Side-chain swaps in a minibinder against an HNH endonuclease

The target was an HNH endonuclease from Bacillales, or possibly one domain of it.

Target sequence: MAEFEFLPTPKPNHKRFKPTQKQHTSISNKVDKEAYRRASEAGYVCCERCGCSRPKHWFERCHMINASQYGTGKAPWNIVILCGPKTATGTCHNWADETAEGRAWKVDKQAELFIYYTVGEGQEHWK

Starting binder: QFNPDLMLVILLQAQKKGWSAYIFQYKKKTKELEYIATMDFDTKEEAEAILKELYEKAKGQAKFFSSYDEFIDELRNNLGVSEKDIEEAKFYIQ

In silico complex, binder last:
């Protein structure tokens, strides 16, 4: 019965307390800065899906894996800047969260960003 | 576009609740292995969807495993990863 026995390897000993959903999913200052740096062009914030440029307060930070699904706020590949509000039909944030097409786009975008930061051009922006 | 010296090595494991992908970066010139991230998912289907996209976007610079033993064997015997780095990798895998 030990064919796939996974021998426990001790985690590094640092007093491990699991973060709450809010602590895990809240967007860190470091991720916030990087997401806005990535979304900005020539001093203007742009929606990372449609490209529209508006006053900053029109934009929202969208989790690629939703906070309700315990999606992390500590990784820049899980946070994308989209035009909002999420509650208004016609915005990219509403589309991303409320449509099947939008949810599929979020999977694709998360993978794109993960590759960007780990083996692609974004490595210098996240260490 | 991608650094040709780098490759991702990814182990997908079922957990008590959900699924985890443990993601490492391998440097071909030095044979060094570095932990990058863990992605957690509620279902295998969600995990497989993102990993399929990662595979397609990595353009051959990724290897995927669903067996811990095959993962360790690949690191040791095919990629030549040091025992020190293998033991460090084991610390990140539950």
């Amino acid at each position: 019965m030990a064919e796939f026995e996974f021998l426990p390897t001790p985690k590094p000993n640092h007093k491990r307390f699991k973060p709450t959903q809010k602590q895990h999913t809240s967007i860190s200052n470091k991720v916030d800065k990087e997401a806005y740096r990535r979304a900005s062009e020539a001093g203007y914030v742009c929606c990372e899906r449609c490209g529209c440029s508006r006053p900053k307060h029109w934009f929202e930070r969208c989790h690629m894996i939703n906070a309700s699904q315990y999606g992390t706020g500590k990784a820049p590949w899980n946070i994308v800047i989209l035009c909002g509000p999420k509650t208004a039909t016609g915005t990219c944030h509403n589309w991303a969260d409320e449509t099947a097409e939008g949810r599929a786009w979020k999977v694709d975008k998360q993978a794109e960003l993960f590759i960007y930061y780990t083996v692609g051009e974004g490595q210098e922006h996240w260490k | 576009q991608f650094n040709p010296d780098l490759m991702l090595v990814i182990l997908l494991q079922a957990q008590k609740k959900g699924w985890s992908a443990y993601i490492f970066q391998y440097k071909k010139k030095t044979k060094e292995l570095e932990y990058i991230a863990t992605m957690d998912f509620d279902t295998k289907e969600e995990a497989e969807a993102i990993l399929k996209e990662l595979y397609e976007k990595a353009k051959g610079q990724a290897k995927f495993f669903s067996s811990y033993d095959e993962f360790i064997d690949e690191l040791r015997n095919n990629l030549g990863v040091s025992e020190k780095d293998i033991e460090e990798a084991k610390f990140y895998i539950q």

Every structure, and every gain, loss or tie in binding, was computed rather than measured.

1. The starting binder, the first baseline, received Lys90Ser and Tyr92Trp in its third helix. Lys90 had rested against target Thr9, and Tyr92 had grazed target Lys11. The predicted outcome for binding was a decline. The variant could not be placed reliably on the target, so neither swap could be singled out, and both were dropped.

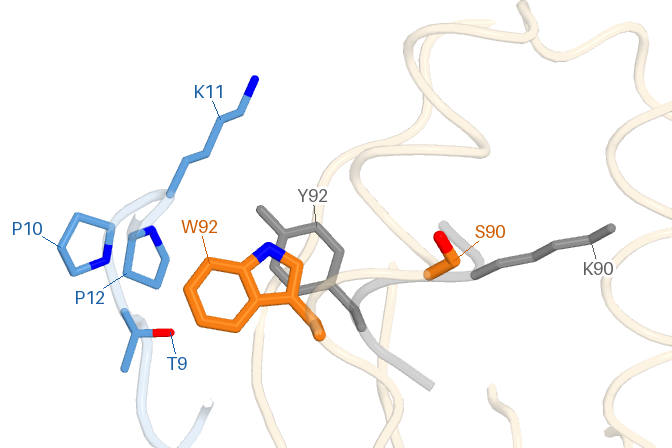
Tyr92Trp and Lys90Ser near target Thr9, Pro10, Lys11 and Pro12, with old side chains gray, new ones orange and target residues blue. In every panel, a dashed line is a polar contact in that particular model; the text follows the consensus of the predictions, so the two can differ.

2. Phe2Val, Ala49Leu and Lys57Trp came next. Binder Phe2 had covered target Ile115 and Val119, Ala49 had brushed target Val107, and Lys57 had lain along target Asp108, Ala111 and Glu112, forming a salt bridge with the aspartate. For predicted binding, the set was harmful and was discarded. No dependable pose emerged, although losing the salt bridge and shrinking a hydrophobic contact were plausible costs.

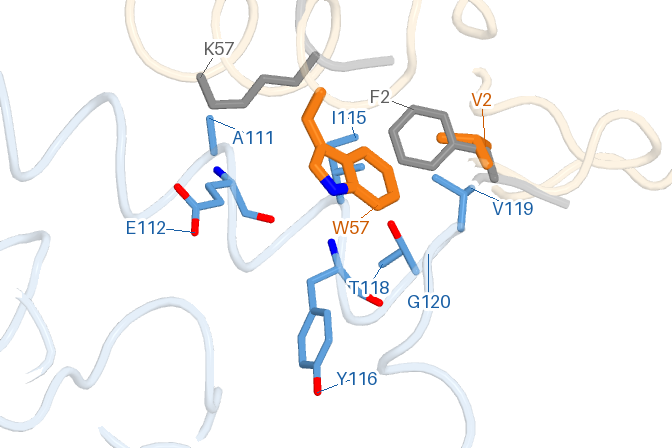
Lys57Trp and Phe2Val, laid onto the earlier pose, by target Ala111, Glu112, Ile115 and Val119.

3. Leu8Asn was paired with Ser67Ile. Leu8, on the binder's first strand, had contacted target Phe114 and Val119, while Ser67 had no lasting partner. The variant was expected to bind less tightly than the baseline, which stayed in place. Its pose was uncertain, but a polar amide would probably make a poor neighbour for those two nonpolar side chains.

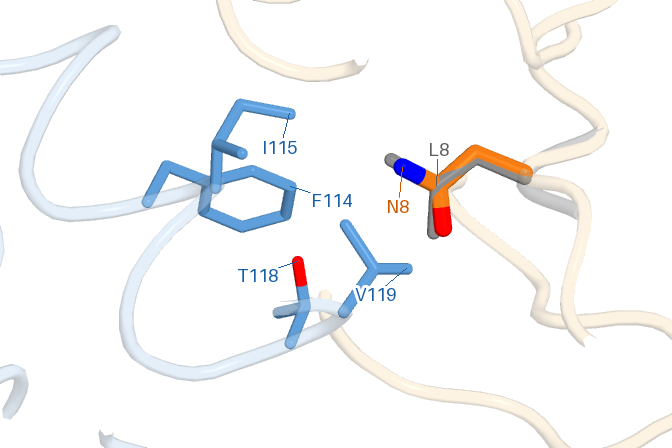
Leu8Asn, laid onto the earlier pose, by target Phe114, Ile115, Thr118 and Val119.

4. The binder was given Ile23Met, Lys57Glu and Gln94Lys. Ile23 had met target Phe114, Lys57 had paired with target Asp108, and Gln94 had just reached target Lys11. Computed binding declined, and the swaps were left behind. No new contacts could be trusted, though a glutamate facing target Asp108 and Glu112 would be expected to meet repulsion.

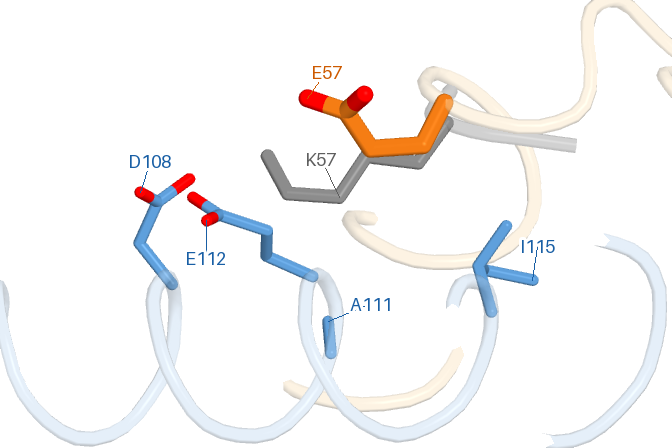
Lys57Glu, laid onto the earlier pose, by target Asp108, Ala111, Glu112 and Ile115.

5. Leu6Asp, Ile10Phe and Trp19Ile altered the binder's first two strands. Of the old residues, only Leu6 had a steady partner, target Val119. The combination was predicted to harm binding and was set aside. The model gave no convincing pose. A charge beside the valine may have been costly, or the other swaps may have disturbed the binder's fold.

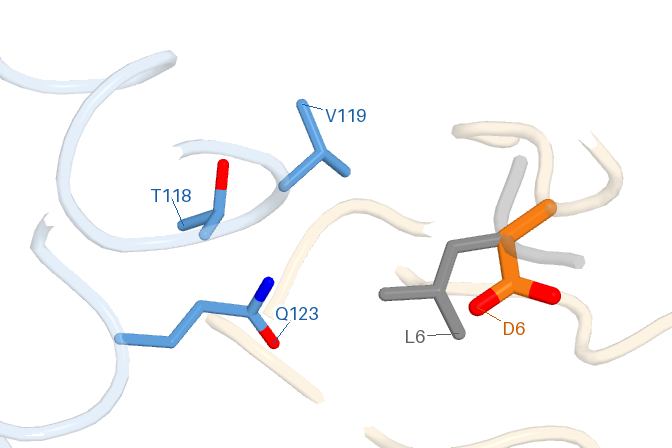
Leu6Asp, laid onto the earlier pose, by target Thr118, Val119 and Gln123.

6. Ile50Gln changed a residue of the binder's first helix that had sat against target Val107, Gln110 and Ala111. Taken alone, the swap was predicted to tighten binding, and the variant became the baseline. Gln50 formed a hydrogen bond with target Gln110, and the pose shifted, bringing binder Leu6 onto target Gln123 and binder Leu8 onto target Thr118. The benefit may have come from this reseating as much as from the bond.

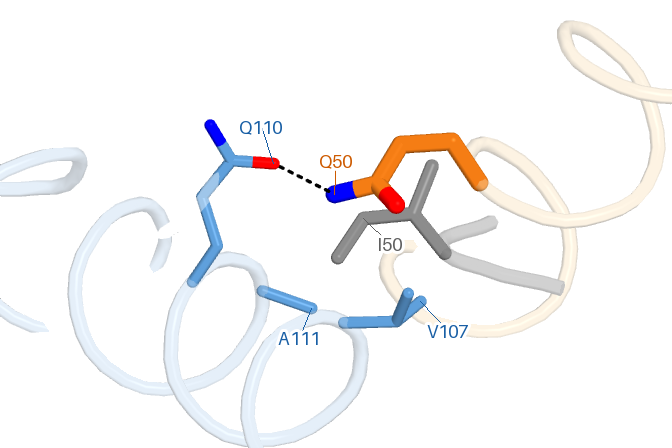
Ile50Gln beside target Val107, Gln110 and Ala111.

7. Ala14Val, Gln50Leu and Phe91Lys were introduced together. Binder Ala14 had no steady contact, Gln50 had bonded to target Gln110, and Phe91 had leaned on target Pro12. The predicted outcome was a large improvement, and all three were carried forward. Leu50 lay against target Val107, Gln110 and Ala111, whereas Val14 and Lys91 held no regular contact, and binder Gln1 lost a backbone bond to target Glu121. Leucine perhaps fitted this patch better than glutamine or isoleucine, but its share was not isolated.

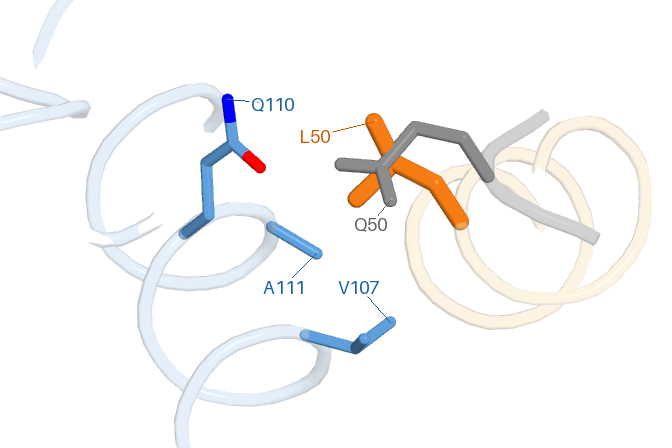
Gln50Leu beside target Val107, Gln110 and Ala111.

8. The next variant combined Gln1Leu, Leu8His and Ala58Met. Binder Leu8 had engaged target Phe114, Thr118 and Val119, while Gln1 had skimmed target residues 119 to 121 and Ala58 had skimmed target Ile115. For modelled binding, the set was very harmful and was rejected. His8 kept Phe114 and bonded to Thr118, Met58 reached Phe114 and Ile115, and Leu1 found no partner. However, binder positions 3, 6 and 8 all lost interactions with target Val119, which probably outweighed the additions.

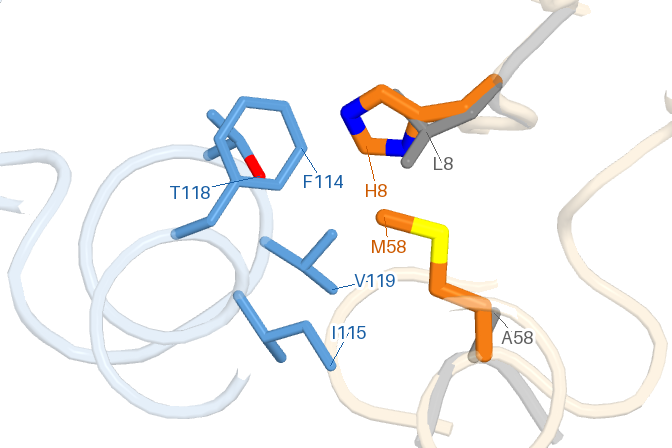
Leu8His and Ala58Met by target Phe114, Ile115, Thr118 and Val119, with the old binder laid onto the new pose.

9. Asn3Phe replaced a binder loop residue whose backbone had hydrogen-bonded to that of target Val119. On its own, the swap was expected to weaken binding, and it was not kept. Phe3 preserved the bond and added contact with target Gly120 and Gln123, so the contacts did not explain the decline.

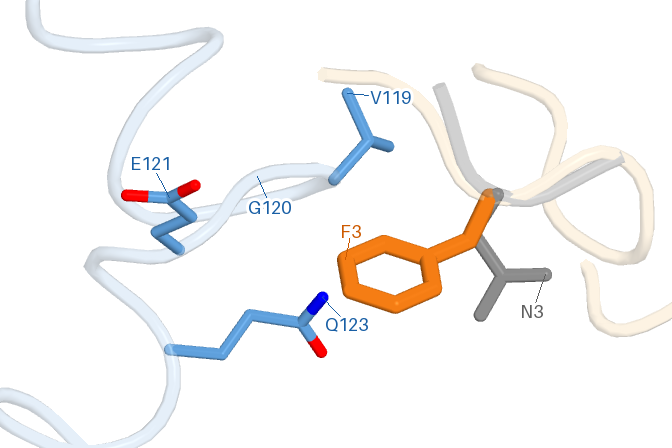
Asn3Phe by target Val119, Gly120, Glu121 and Gln123, with the old binder laid onto the new pose.

10. Leu54Ile was made in the binder's first helix, where leucine had touched target Ala111, Phe114 and Ile115. The computed outcome was an improvement, giving a new baseline. Ile54 retained Ala111 and Phe114 but not Ile115. Binder Met39 gained target Trp77, while binder Ile36 left Phe114. Moving the side chain's branch point may have refined the fit, though the contacts offered no clear cause.

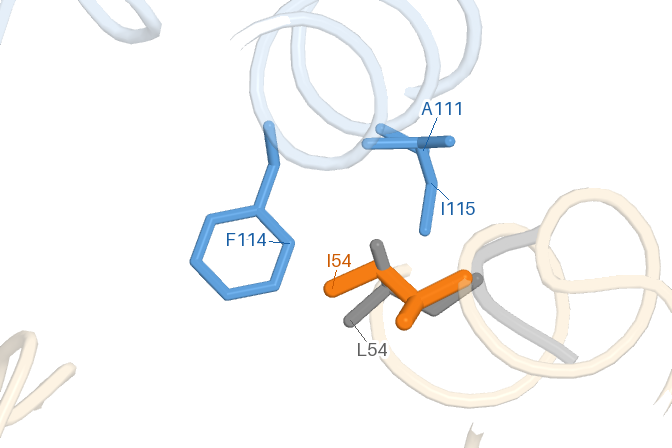
Leu54Ile beside target Ala111, Phe114 and Ile115.

11. Asn3Phe, Ala37Trp and Leu50Phe added aromatic rings to the binder. Asn3 had bonded to target Val119, Ala37 had touched target Trp77, and Leu50 had occupied the target's Val107, Gln110 and Ala111 patch. The swaps were severely harmful to predicted binding, and the baseline stood. In a shifted pose, Phe3 kept its backbone bond, Trp37 spread over target Thr72, Lys74, Ala75 and Trp77, and Phe50 traded target Val107 for Phe114. The extra bulk may have displaced the binder, and Asn3Phe had already been unfavourable alone.

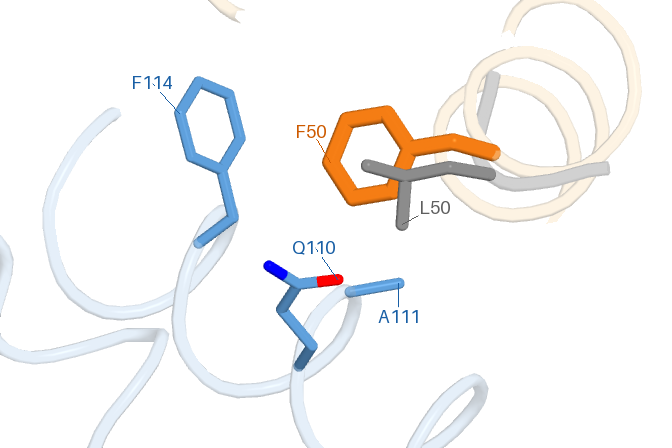
Leu50Phe by target Gln110, Ala111 and Phe114, with the old binder laid onto the new pose.

12. Phe2Leu and Ala37Glu changed two binder loops, where Phe2 had contacted target Ile115 and Val119, and Ala37 target Trp77. The variant was predicted to bind more tightly than the baseline and replaced it. Leu2 kept only Val119, while Glu37 both lay against Trp77 and hydrogen-bonded to it. Binder Ile36 regained target Phe114 and binder Lys57 reached Ile115, although binder Met39 left Trp77. Pairing a carboxylate with the indole NH was a plausible source of the gain, but neither swap was tested separately.

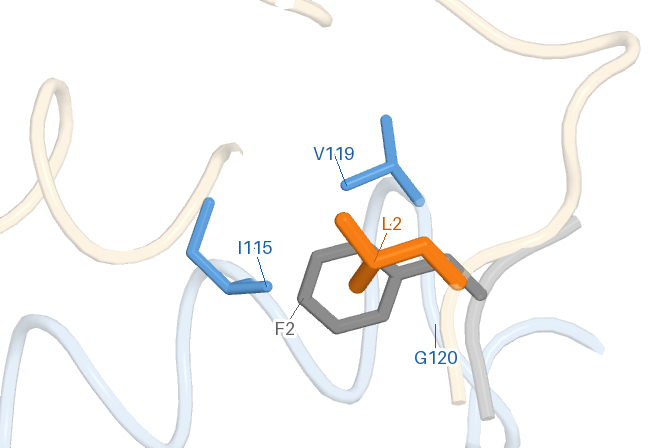
Phe2Leu by target Ile115, Val119 and Gly120, with the old binder laid onto the new pose.

13. The binder received Lys27Ser and Leu50Val. Lys27 had no regular partner, whereas Leu50 had spanned target Val107, Gln110 and Ala111. The predicted result was a decline, so both were dropped. Ser27 likewise made no steady contact, and Val50 only grazed Val107 and Gln110. Valine, one carbon smaller, probably lacked the reach to fill the site.

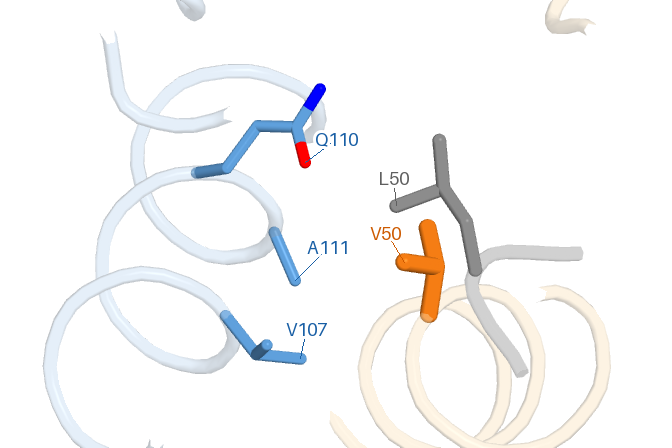
Leu50Val beside target Val107, Gln110 and Ala111.

14. Lys57Ile came with Ile93Asp. Binder Lys57 had bridged to target Asp108 and lain along target Ala111, Glu112 and Ile115, while Ile93 had made a backbone hydrogen bond to target Lys11. For computed binding the pair was detrimental, and it was not retained. Ile57 lost Asp108 but kept the other neighbours, and Asp93 formed a salt bridge with Lys11. The new ion pair near the binder's end apparently did not repay the one lost from its helix.

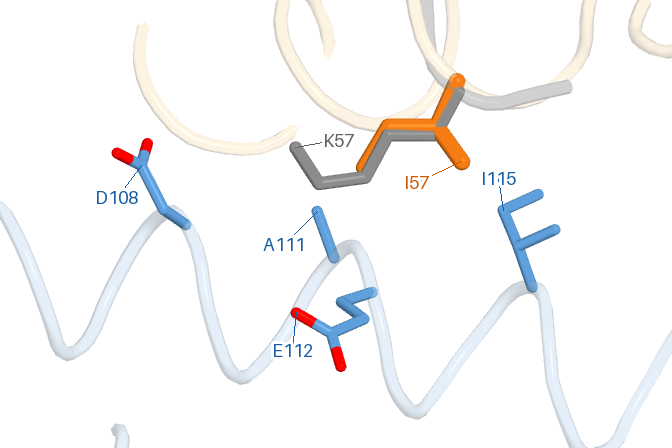
Lys57Ile beside target Asp108, Ala111, Glu112 and Ile115.

15. Gln1Ser, Ala49Arg and Ser66Ala followed. Binder Gln1 had made a backbone hydrogen bond to target Glu121, Ala49 had brushed target Val107, and Ser66 had no steady contact. The variant was expected to bind about as tightly as the baseline, which was retained. Ser1 preserved the bond, Arg49 settled against Val107, and Ala66 just reached target Thr9. The bond seemed not to need glutamine, and the added contacts brought no evident net benefit.

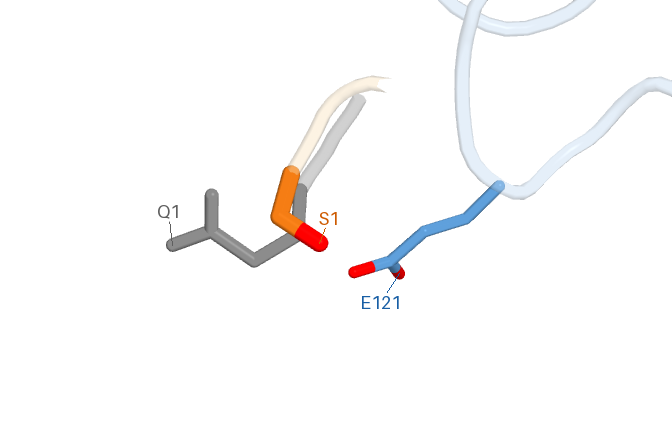
Gln1Ser beside target Glu121.

16. Val14Tyr and Leu50Trp enlarged two binder side chains. Val14 had no lasting contact, while Leu50 had fitted against target Val107, Gln110 and Ala111. The modelled outcome was a steep decline, and neither was kept. Tyr14 found no partner, and Trp50 bonded to Gln110 and pressed on target Phe114. The pose shifted, binder Glu37 lost its bond to target Trp77, and binder Met39 came off Phe114. As with phenylalanine, a ring at position 50 seemed too large.

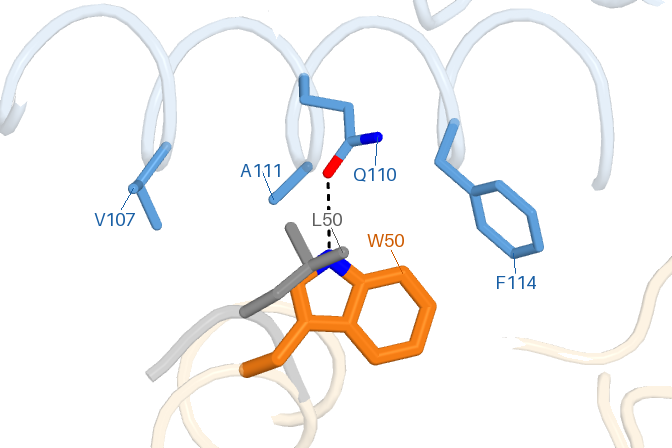
Leu50Trp beside target Val107, Gln110, Ala111 and Phe114.

17. Asp42Glu lengthened a binder loop residue that had made only glancing contact with target Gln69. For predicted binding the swap was inconsequential, and the baseline was unchanged. Glu42 had no steady partner, suggesting that the length of this acidic side chain mattered little at the interface's edge.

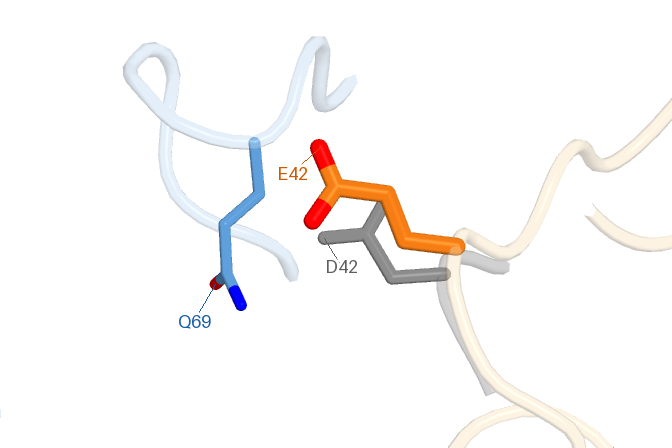
Asp42Glu near target Gln69.

18. Ile54Phe replaced a binder residue lying against target Ala111 and Phe114. Taken alone, it was predicted to loosen binding, so isoleucine stayed. Phe54 touched the same pair, but binder Leu50, one helical turn away, lost target Val107. The larger ring may have kept that neighbour from seating fully.

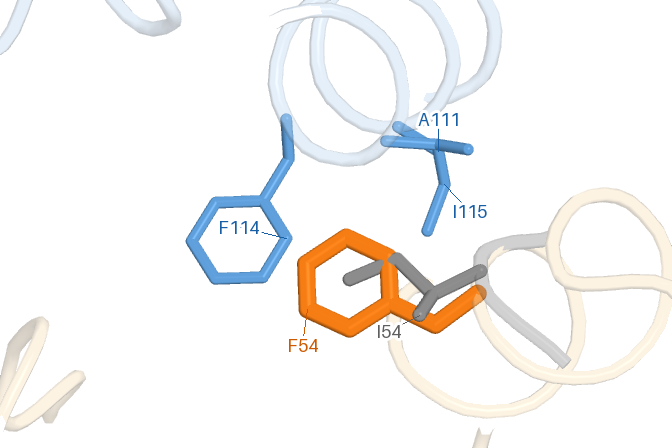
Ile54Phe beside target Ala111, Phe114 and Ile115.

19. Val14Ala, Ile23Pro and Glu53Lys were applied to the binder. Val14 had no steady contact, Ile23 had met target Phe114, and Glu53 had sat near the like charge of target Asp108. The predicted outcome was an improvement, and all three were adopted. Lys53 formed a salt bridge with Asp108, Pro23 kept Phe114, and Ala14 lightly touched target Pro8, Thr9 and Lys11. Binder Ser20 gained a hydrogen bond to target Arg16, and binder Ile36 and Leu51 reached target Thr118 and Phe4, respectively. Turning repulsion into attraction was the simplest explanation, though the other swaps may have contributed.

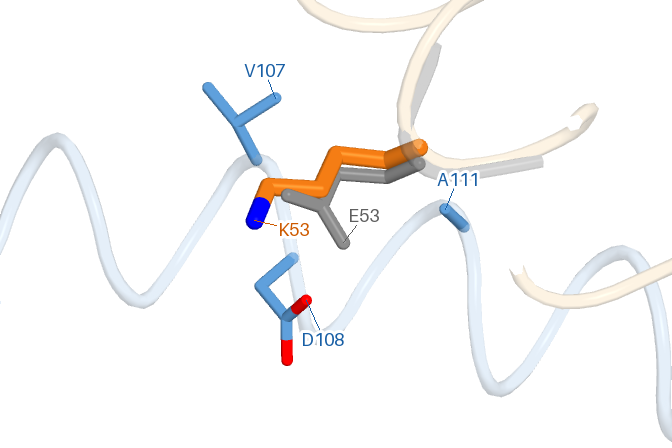
Glu53Lys beside target Val107, Asp108 and Ala111.

Variant 19 was the best overall, with a confidently modelled interface and far better predicted binding than the start. It carried Phe2Leu, Ile23Pro, Ala37Glu, Ile50Leu, Glu53Lys, Leu54Ile and Phe91Lys.

Final binder: QLNPDLMLVILLQAQKKGWSAYPFQYKKKTKELEYIETMDFDTKEEAEALLKKIYEKAKGQAKFFSSYDEFIDELRNNLGVSEKDIEEAKKYIQ

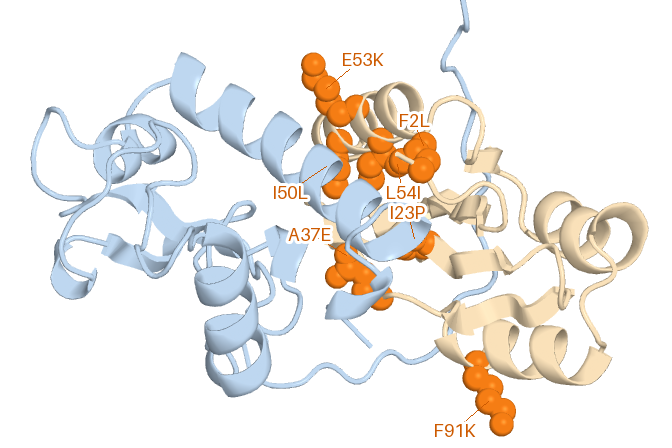
The whole final complex, with the target pale blue, the binder pale orange and side chains that differ from the start as orange spheres.

The predictions favoured medium-sized aliphatic side chains against the target's helical surface from Val107 to Val119. Leucine was preferred at binder position 50, where variants with valine fared worse and those with aromatic rings far worse, always alongside other swaps. At position 54, single swaps put isoleucine ahead of both leucine and phenylalanine. Binder Leu8, Pro23, Ile36 and Met39 joined Ile54 around target Phe114, while binder Leu2, Leu6, Leu8 and the backbone of Asn3 held target Val119.

Around this core, the predictions favoured polar residues with specific partners: lysines at binder positions 53 and 57 for target Asp108, and glutamate at 37 for target Trp77, although the evidence came from combined swaps. They weighed against phenylalanine at position 3, and against variants that removed Lys57 or put polar side chains at 6 or 8. Larger side chains often found new contacts without improving predicted binding, so the models favoured a close fit and complementary charge over added bulk.